Mutating a nanobody against the RelE toxin

The target is the mRNA-degrading endonuclease RelE from Flavobacteriaceae.

Target sequence: MIVEYSKMFLKDIQKISDNTLKKQLLESINLFKNAYSLLEVPNIKKLKGHPEAYRFRLGKYRLGFYYNGKKIEMERFVKRENIYKLFP

Starting nanobody, numbered sequentially along the chain: QLQLVESGGGLVQAGGSMRLSCAASGTITTYVTGWHRQAPGKQRELVAKIFVDDTEYDDSVKGRFTISRDNTKNTVYLQMNSLKVEDTAVYYCAAGFILTDKPDYWGQGTQVTVSS

The predicted pose of the binder on its target:
């Protein structure tokens, strides 16, 4: 799948100092890139009432993204307690 | 794939100034972009890098070199002032995704020679 990155997502990931978390996030992004559909990617939840909005779980963090059937738009990467107020 | 092309290198006297440019074939906003250099018989080393608003410099060039980026032109610049003979090297433009430890893309390099 094609992956694009919002400015806010880039700012979120720029703050990461934990090298293990950086590596895990990179591996997850590569999973999205190599998959043909979201069905191939574990730990995803579709958000009710929000068109094309999804959440991916990575430990204590959540990756908020949009998926239109062709492109993944990475929007937020934040702690689980913060994602519901920041994404969508 | 992203292609990087350096320009602006050449011969300059010690104490002089030079500006290097790196033109990218596509959008660079998602990349850490920067400059590395390789002097004869030495390993390639980081000179400067930039991502969003953050810059990083090797200690040997702090206060003398300034990295900048124009996202609308997909171009990275290195302004080199107060040049020293030890700055003589091939300078490479590099780009890599923020989460990787190493650049994914490299230019062909441009020679900078500082004469005494």
């Amino acid at each position: 799948m094609i992956v694009e990155y919002s400015k806010m997502f880039l700012k979120d990931i720029q703050k990461i100092s934990d090298n293990t978390l950086k590596k895990q996030l990179l591996e997850s992004i590569n999973l999205f890139k190599n998959a043909y559909s979201l069905l191939e990617v574990p730990n995803i939840k579709k958000l009710k009432g929000h068109p094309e909005a999804y959440r991916f779980r990575l430990g204590k963090y959540r990756l908020g993204f949009y998926y239109n059937g062709k492109k993944i738009e990475m929007e937020r990467f934040v702690k689980r307690e913060n994602i519901y107020k920041l994404f969508p | 794939q992203l292609q990087l092309v350096e320009s602006g290198g050449g011969l300059v006297q010690a104490g002089g100034s030079m500006r290097l440019s790196c033109a990218a074939s596509g959008t660079i906003t998602t990349y850490v972009t920067g400059w590395h250099r390789q002097a004869p018989g030495k390993q390639r080393e980081l000179v400067a890098k930039i991502f969003v608003d953050d810059t990083e410099y090797d200690d040997s060039v702090k206060g003398r070199f300034t990295i900048s980026r124009d996202n609308t032109k997909n171009t990275v610049y290195l302004q080199m002032n107060s040049l020293k003979v030890e700055d003589t090297a091939v300078y490479y433009c590099a780009a890599g995704f923020i989460l990787t430890d190493k650049p994914d893309y490299w230019g062909q390099g441009t020679q900078v020679t500082v004469s005494s």

All structures and binding outcomes here are computed predictions, not measurements.

Q: The nanobody's Asp54, in CDR2, hydrogen-bonds to RelE's Gln14, and its Leu99, in CDR3, rests against RelE's Ile13, Lys22, Leu25 and Leu26. What do Asp54→Asn and Leu99→Val do?

A: Predicted affinity falls sharply, so the starting design remains the reference, the best so far, on which each variant is built. No reliable binding mode emerges. Valine may be too short for this hydrophobic patch, though losing the charge at 54 could also matter.

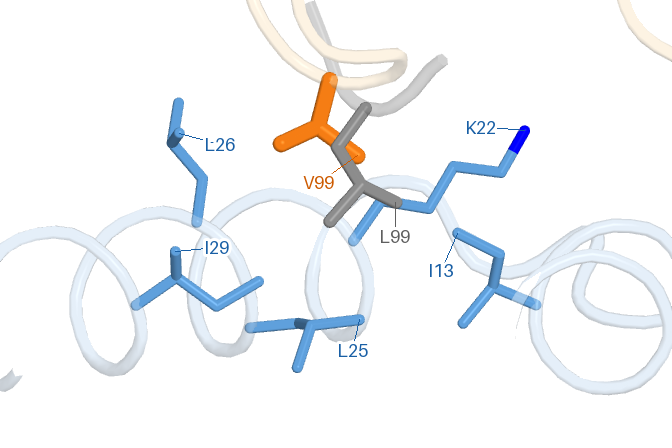
Leu99→Val beside RelE's Ile13, Lys22, Leu25 and Leu26, with the old side chain gray, the new one orange and target residues blue. Here and below, any dashes link polar atoms that lie close in one sampled model; the text goes by what most predictions agree on, which may be fewer bonds.

Q: Thr30, in CDR1, contacts the target's Tyr5, while Phe51, in CDR2, lies against its Leu10 and Gln14. How do Thr30→Ser and Phe51→Tyr fare?

A: They are predicted to stabilize the complex, and this variant becomes the reference. Ser30 touches both Tyr5 and Leu10, but Tyr51 only grazes Gln14 and the nanobody's Asp54 loses its hydrogen bond. These contacts do not readily explain the gain.

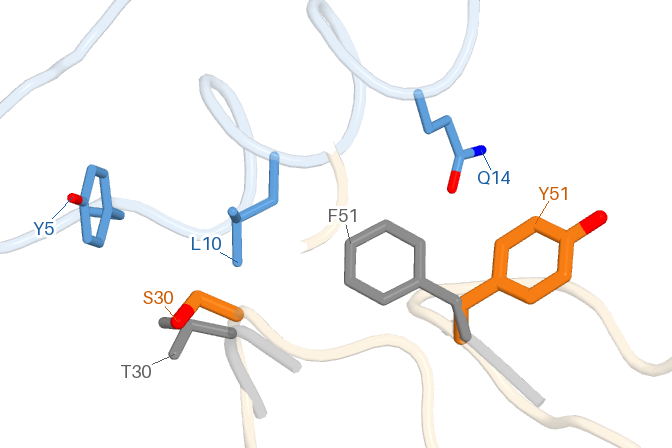
Thr30→Ser and Phe51→Tyr with RelE's Tyr5, Leu10 and Gln14.

Q: In CDR3, Phe97 sits against RelE's Tyr5, Leu26 and Ile29, and Ile98 against its Ile13 and Gln14. What follows from Phe97→Leu and Ile98→Phe?

A: The pair is expected to hurt badly, and the nanobody's placement becomes uncertain. Both positions stay hydrophobic, which suggests that shape matters too.

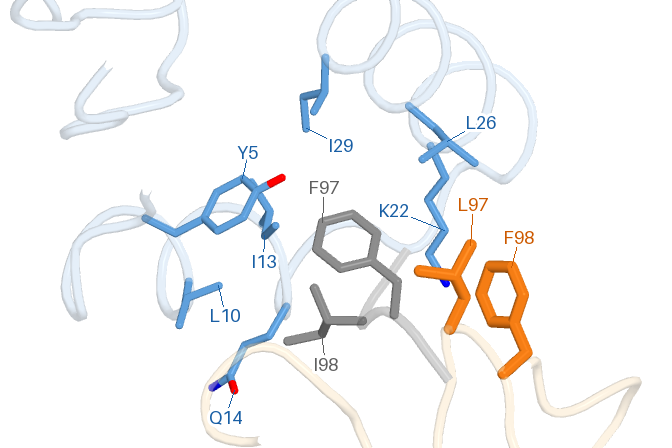
Phe97→Leu and Ile98→Phe overlaid on the reference pose, near RelE's Tyr5, Ile13 and Leu26.

Q: Ser30 touches the target's Tyr5 and Leu10, and Phe97 meets that same tyrosine. What about Ser30→Ala with Phe97→Val?

A: Predicted affinity drops steeply, with no dependable pose. Valine probably cannot span Tyr5, Leu26 and Ile29 as the ring does, though the missing serine hydroxyl may contribute.

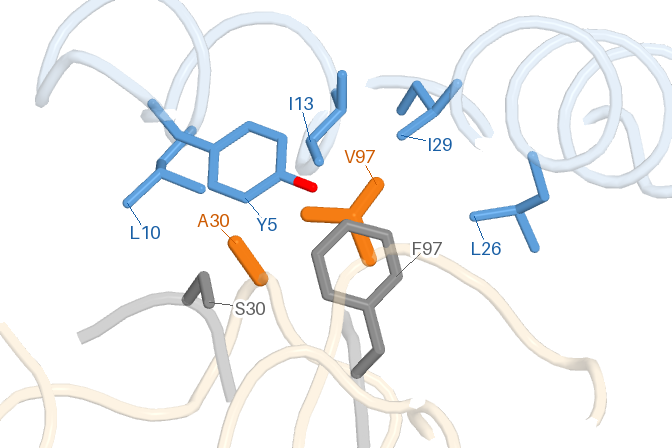
Ser30→Ala and Phe97→Val near RelE's Tyr5, Leu10, Leu26 and Ile29.

Q: Thr29, in CDR1, only brushes RelE's Leu10, while Ser30 contacts Leu10 and Tyr5. What happens with Thr29→Trp and Ser30→Val?

A: Predicted affinity rises, making this the reference. Trp29 lies against RelE's Lys7 and Leu10, and Val30 keeps serine's partners. Nearby, Tyr51 now contacts Leu10 and hydrogen-bonds to its backbone, and Asp54 regains its bond to the target's Gln14, although Val52 loses touch with Gln14. The broad indole plausibly helps by covering nonpolar parts of the lysine and leucine.

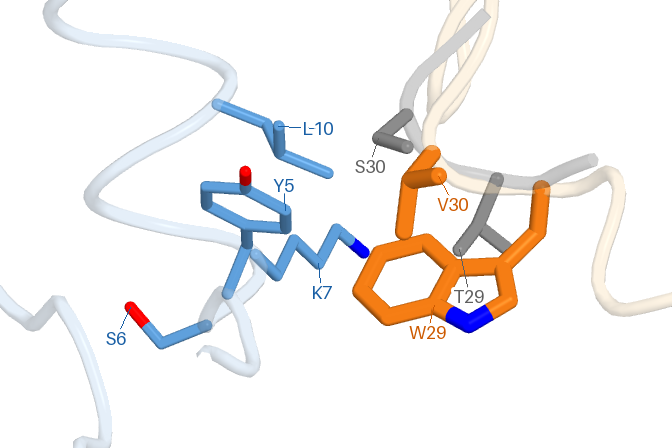
Thr29→Trp and Ser30→Val beside RelE's Tyr5, Lys7 and Leu10.

Q: Tyr51 engages RelE's Leu10 and Gln14, and Leu99 occupies the patch around its Ile13 and Leu25. How do Tyr51→Leu and Leu99→Met compare?

A: They are predicted to destabilize the complex greatly, leaving no trustworthy pose. Leucine lacks tyrosine's ring and hydroxyl, and flexible methionine may fit the patch less snugly.

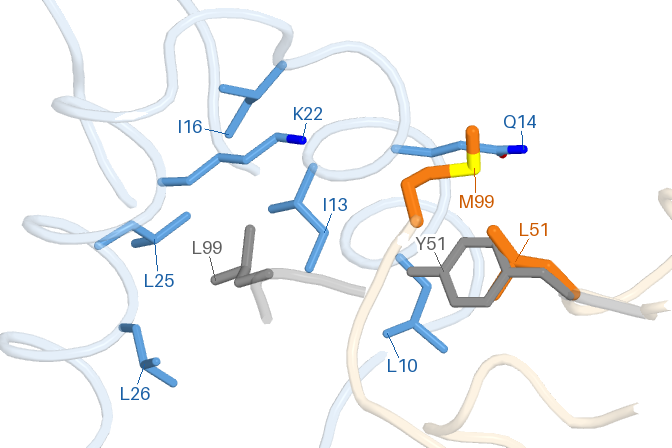
Tyr51→Leu and Leu99→Met overlaid on the reference pose, near RelE's Leu10, Gln14 and Leu25.

Q: Ile98 contacts the target's Ile13 and Gln14, next to Leu99 on its patch. What do Ile98→Val and Leu99→Asn bring?

A: Predicted affinity falls a long way, and the binding mode is unresolved. A polar amide among hydrophobic side chains is a likely cost, perhaps compounded by trimming residue 98.

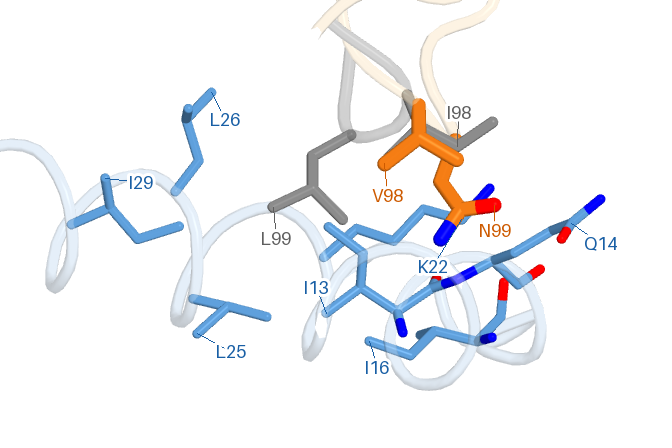
Ile98→Val and Leu99→Asn overlaid on the reference pose, near RelE's Ile13, Leu25 and Leu26.

Q: Trp29 covers RelE's Lys7 and Leu10, and Tyr51 bonds to the Leu10 backbone. What if Trp29→Thr and Tyr51→Phe restore the starting residues?

A: This is expected to hurt severely. No pose is reliable enough to inspect, but losing the indole surface, the hydroxyl or both could account for it.

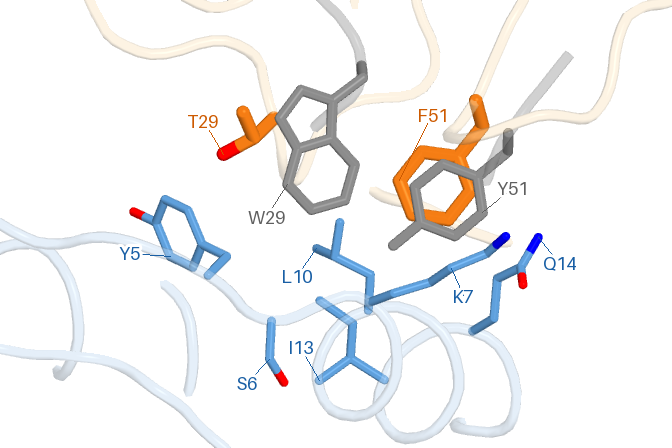
Trp29→Thr and Tyr51→Phe with RelE's Lys7, Leu10 and Gln14.

Q: With Tyr51 bonded to the target's backbone and Ile98 against its Ile13 and Gln14, what is the effect of Tyr51→Phe and Ile98→Val?

A: Predicted affinity falls heavily. Both residues keep their neighbours, but Phe51 cannot make the hydrogen bond. That loss may be responsible, along with looser packing by valine.

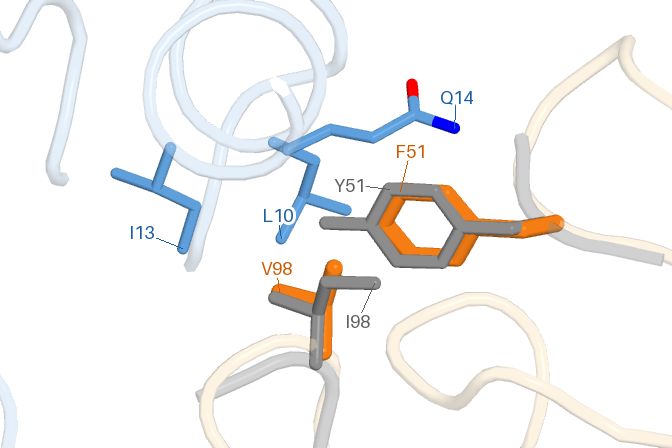
Tyr51→Phe and Ile98→Val beside RelE's Leu10, Ile13 and Gln14.

Q: Val30 touches RelE's Tyr5 and Leu10, while Asp104, in CDR3, has no lasting target contact. What comes of Val30→Ser and Asp104→Thr?

A: They are expected to help, and both enter the reference. Ser30 keeps the same partners, and Thr104 likewise makes no lasting contact. Trp29 gains a hydrogen bond to the Tyr5 backbone and Asp54 a salt bridge to RelE's Lys11, while Phe97 leaves RelE's Ile13. The benefit may be indirect, with either mutation letting the loops settle differently.

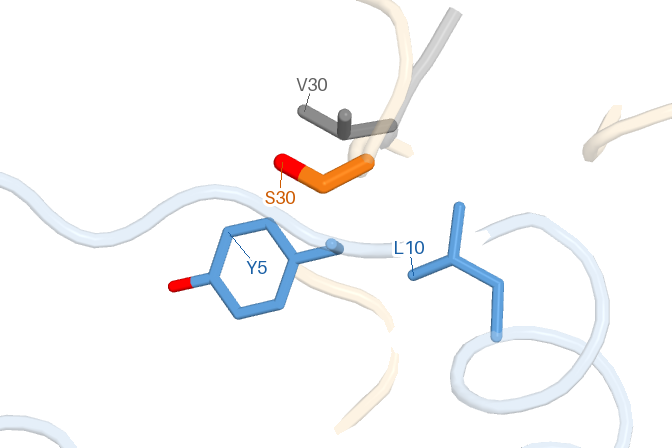
Val30→Ser next to RelE's Tyr5 and Leu10.

Q: Trp29 and Tyr51 now bond to the target's backbone at Tyr5 and Leu10, respectively. How do Trp29→Ser and Tyr51→Phe fare?

A: Predicted affinity falls. Ser29 scarcely reaches Leu10, Phe51 keeps its packing without the bond, and the nanobody's Asp53 loses a salt bridge to RelE's Lys11. The lost backbone bonds probably contribute.

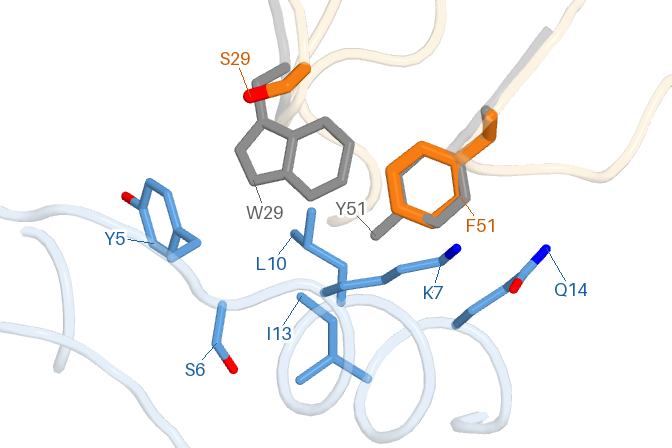
Trp29→Ser and Tyr51→Phe near RelE's Tyr5, Lys7, Leu10 and Gln14.

Q: Ser30 sits against RelE's Tyr5 and Leu10, and Tyr51 against its Leu10 and Gln14. What about Ser30→Thr with Tyr51→Phe?

A: The pair is predicted to destabilize the complex strongly. Those contacts persist, but both residue 51 and the unchanged Trp29 lose their backbone bonds. Trp29 also lacks its bond beside Val30, so a branched side chain at 30 may hinder it.

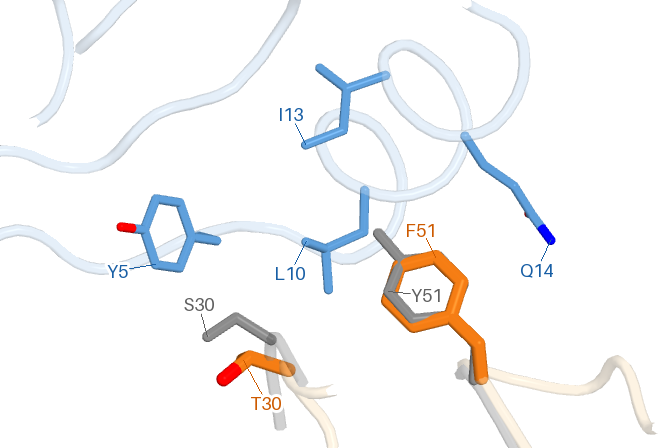
Ser30→Thr and Tyr51→Phe with RelE's Tyr5, Leu10 and Gln14.

Q: Ile98 and Leu99 share the target's Ile13, and Leu99 extends to its Lys22, Leu25 and Leu26. What do Ile98→Leu and Leu99→Val do?

A: Predicted affinity plunges, and no convincing pose remains. Although the mutations are conservative, this surface seems sensitive to side-chain length and branching.

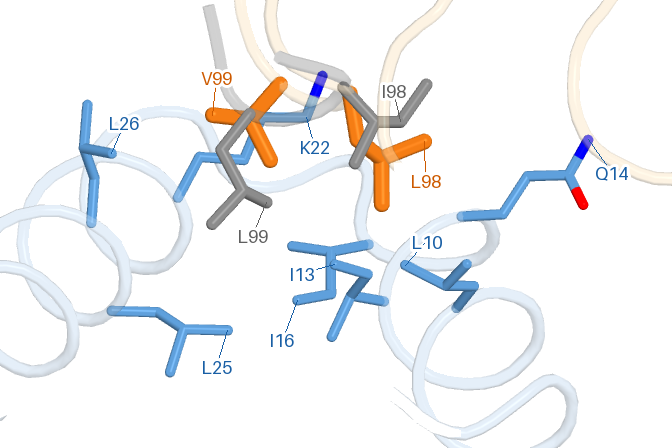
Ile98→Leu and Leu99→Val overlaid on the reference pose, near RelE's Ile13, Lys22 and Leu26.

Q: Asp54 pairs with RelE's Lys11 and bonds to its Gln14, while Thr100, in CDR3, skims its Leu26. What follows from Asp54→His and Thr100→Phe?

A: They are expected to hurt considerably. Phe100 rests on Leu26, Ile98 reaches RelE's Leu10, and Asp101 pairs with RelE's Lys22. However, His54 keeps only the Gln14 bond, Tyr51 loses its hold on Leu10, and Leu99 leaves Lys22. The new contacts apparently cannot repay these losses.

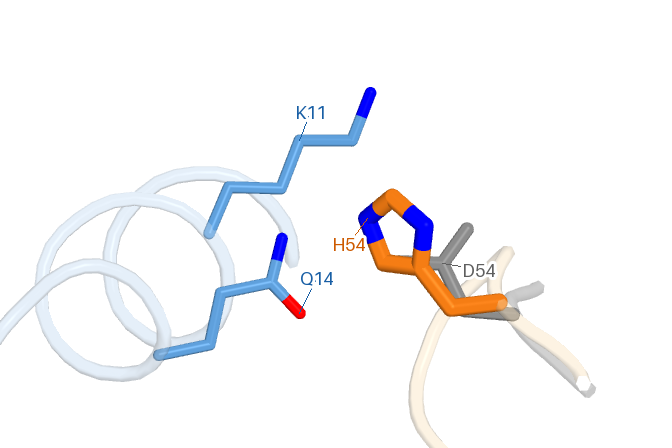
Asp54→His beside RelE's Lys11 and Gln14.

Q: How do Trp29→Thr and Tyr51→Phe behave in the present reference, where both old residues bond to the target's backbone?

A: Predicted affinity falls, though less steeply than with this pair on the earlier reference. Thr29 only grazes RelE's Leu10, Phe51 still meets Leu10 and Gln14, and Asp54 loses its salt bridge. The absence of both backbone bonds is again a likely cause.

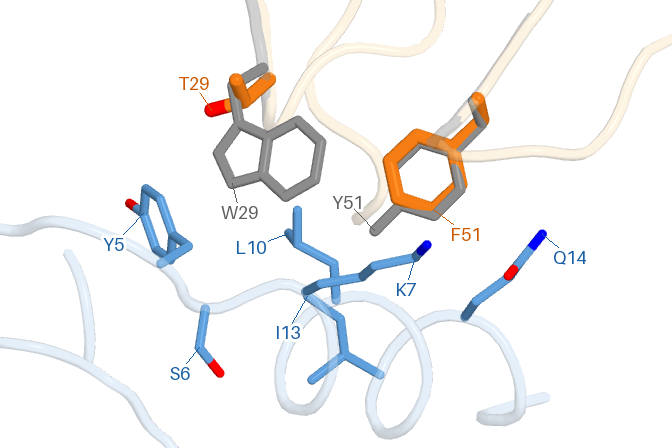
Trp29→Thr and Tyr51→Phe near RelE's Tyr5, Lys7, Leu10 and Gln14.

Q: Trp29 engages RelE's Tyr5, Lys7 and Leu10, and Asp54 its Lys11 and Gln14. What happens with Trp29→Ile and Asp54→Gln?

A: A large destabilization is predicted. Ile29 hardly meets Leu10, and Gln54 hardly meets Gln14. Tyr51 also lets go of Leu10, and Asp53 loses its salt bridge to Lys7. Hydrophobicity alone may not replace the indole, and neutral glutamine cannot supply aspartate's charge.

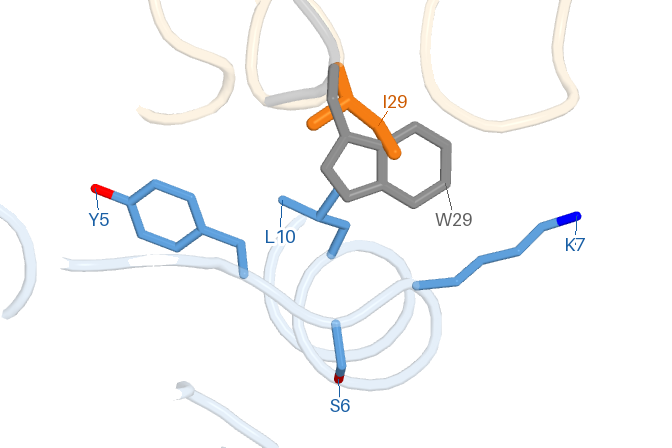
Trp29→Ile with RelE's Tyr5, Lys7 and Leu10.

Q: Asp53 forms salt bridges with the target's Lys7 and Lys11, and Leu99 fills the hydrophobic patch. What do Asp53→Tyr and Leu99→Glu bring?

A: They are expected to hurt. The nanobody adopts a different pose, with Tyr53 against RelE's Leu26, Ile29, Asn30 and Lys33, and Glu99 pairing with Lys11. Moving the negative charge between loops probably spoils the original match to the surface.

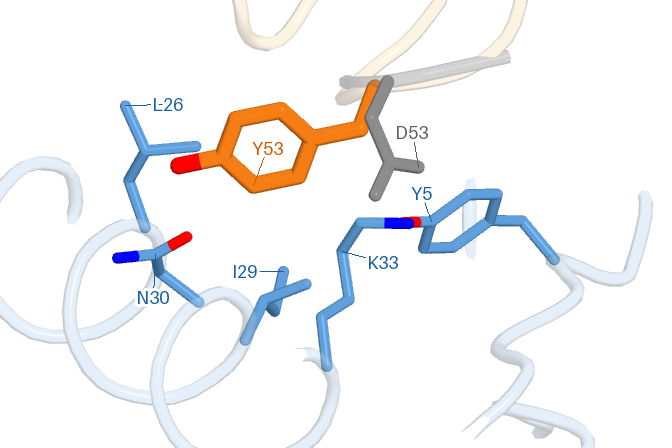
Asp53→Tyr near RelE's Leu26, Ile29, Asn30 and Lys33, with the reference overlaid on the variant's pose.

Q: Trp29 and Val52 both lie against RelE's Lys7 and Leu10, and Val52 also meets its Lys11. How do Trp29→Asp and Val52→Gln fare?

A: Predicted affinity falls sharply. The pose shifts, both new residues make only glancing contact, and Asp53 and Asp54 lose their salt bridges. Despite the nearby lysines, the area around Leu10 seems to prefer nonpolar cover.

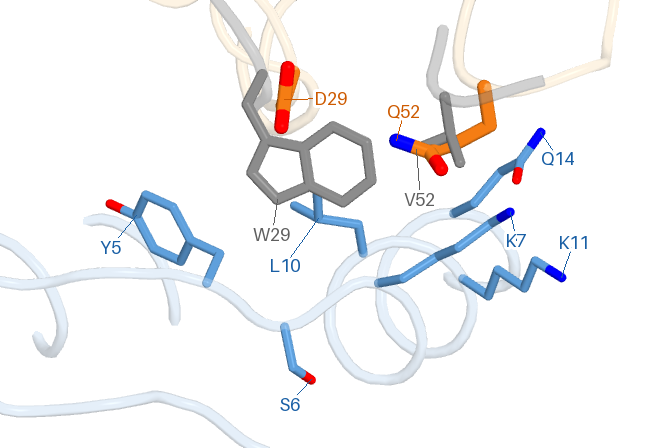
Trp29→Asp and Val52→Gln beside RelE's Lys7, Leu10 and Lys11.

The best design carries Thr29→Trp, Thr30→Ser, Phe51→Tyr and Asp104→Thr. Its predicted affinity is far above that of the start, and its interface is modelled with confidence.

Final sequence: QLQLVESGGGLVQAGGSMRLSCAASGTIWSYVTGWHRQAPGKQRELVAKIYVDDTEYDDSVKGRFTISRDNTKNTVYLQMNSLKVEDTAVYYCAAGFILTDKPTYWGQGTQVTVSS

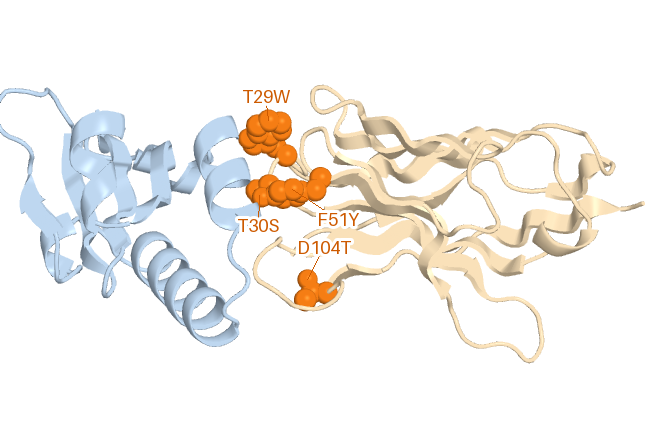
The final complex, with RelE pale blue, the nanobody pale orange and side chains that differ from the start as orange spheres.

Because the mutations come in pairs, individual preferences are inferences. The predictions favor aromatic side chains that also donate hydrogen bonds: Trp29 to RelE's Tyr5 backbone and Tyr51 to its Leu10 backbone, with a small serine at 30. In CDR2, they favor nonpolar Val52 near Leu10, and acidic Asp53 and Asp54 facing the target's Lys7 and Lys11. In CDR3, they favor keeping Phe97, Ile98 and Leu99 against the hydrophobic surface formed by RelE's Tyr5, Ile13, Leu25, Leu26 and Ile29. They argue against reshaping these CDR3 residues even conservatively, making 99 polar, shrinking 29, removing the hydroxyl at 51 or neutralizing the CDR2 aspartates.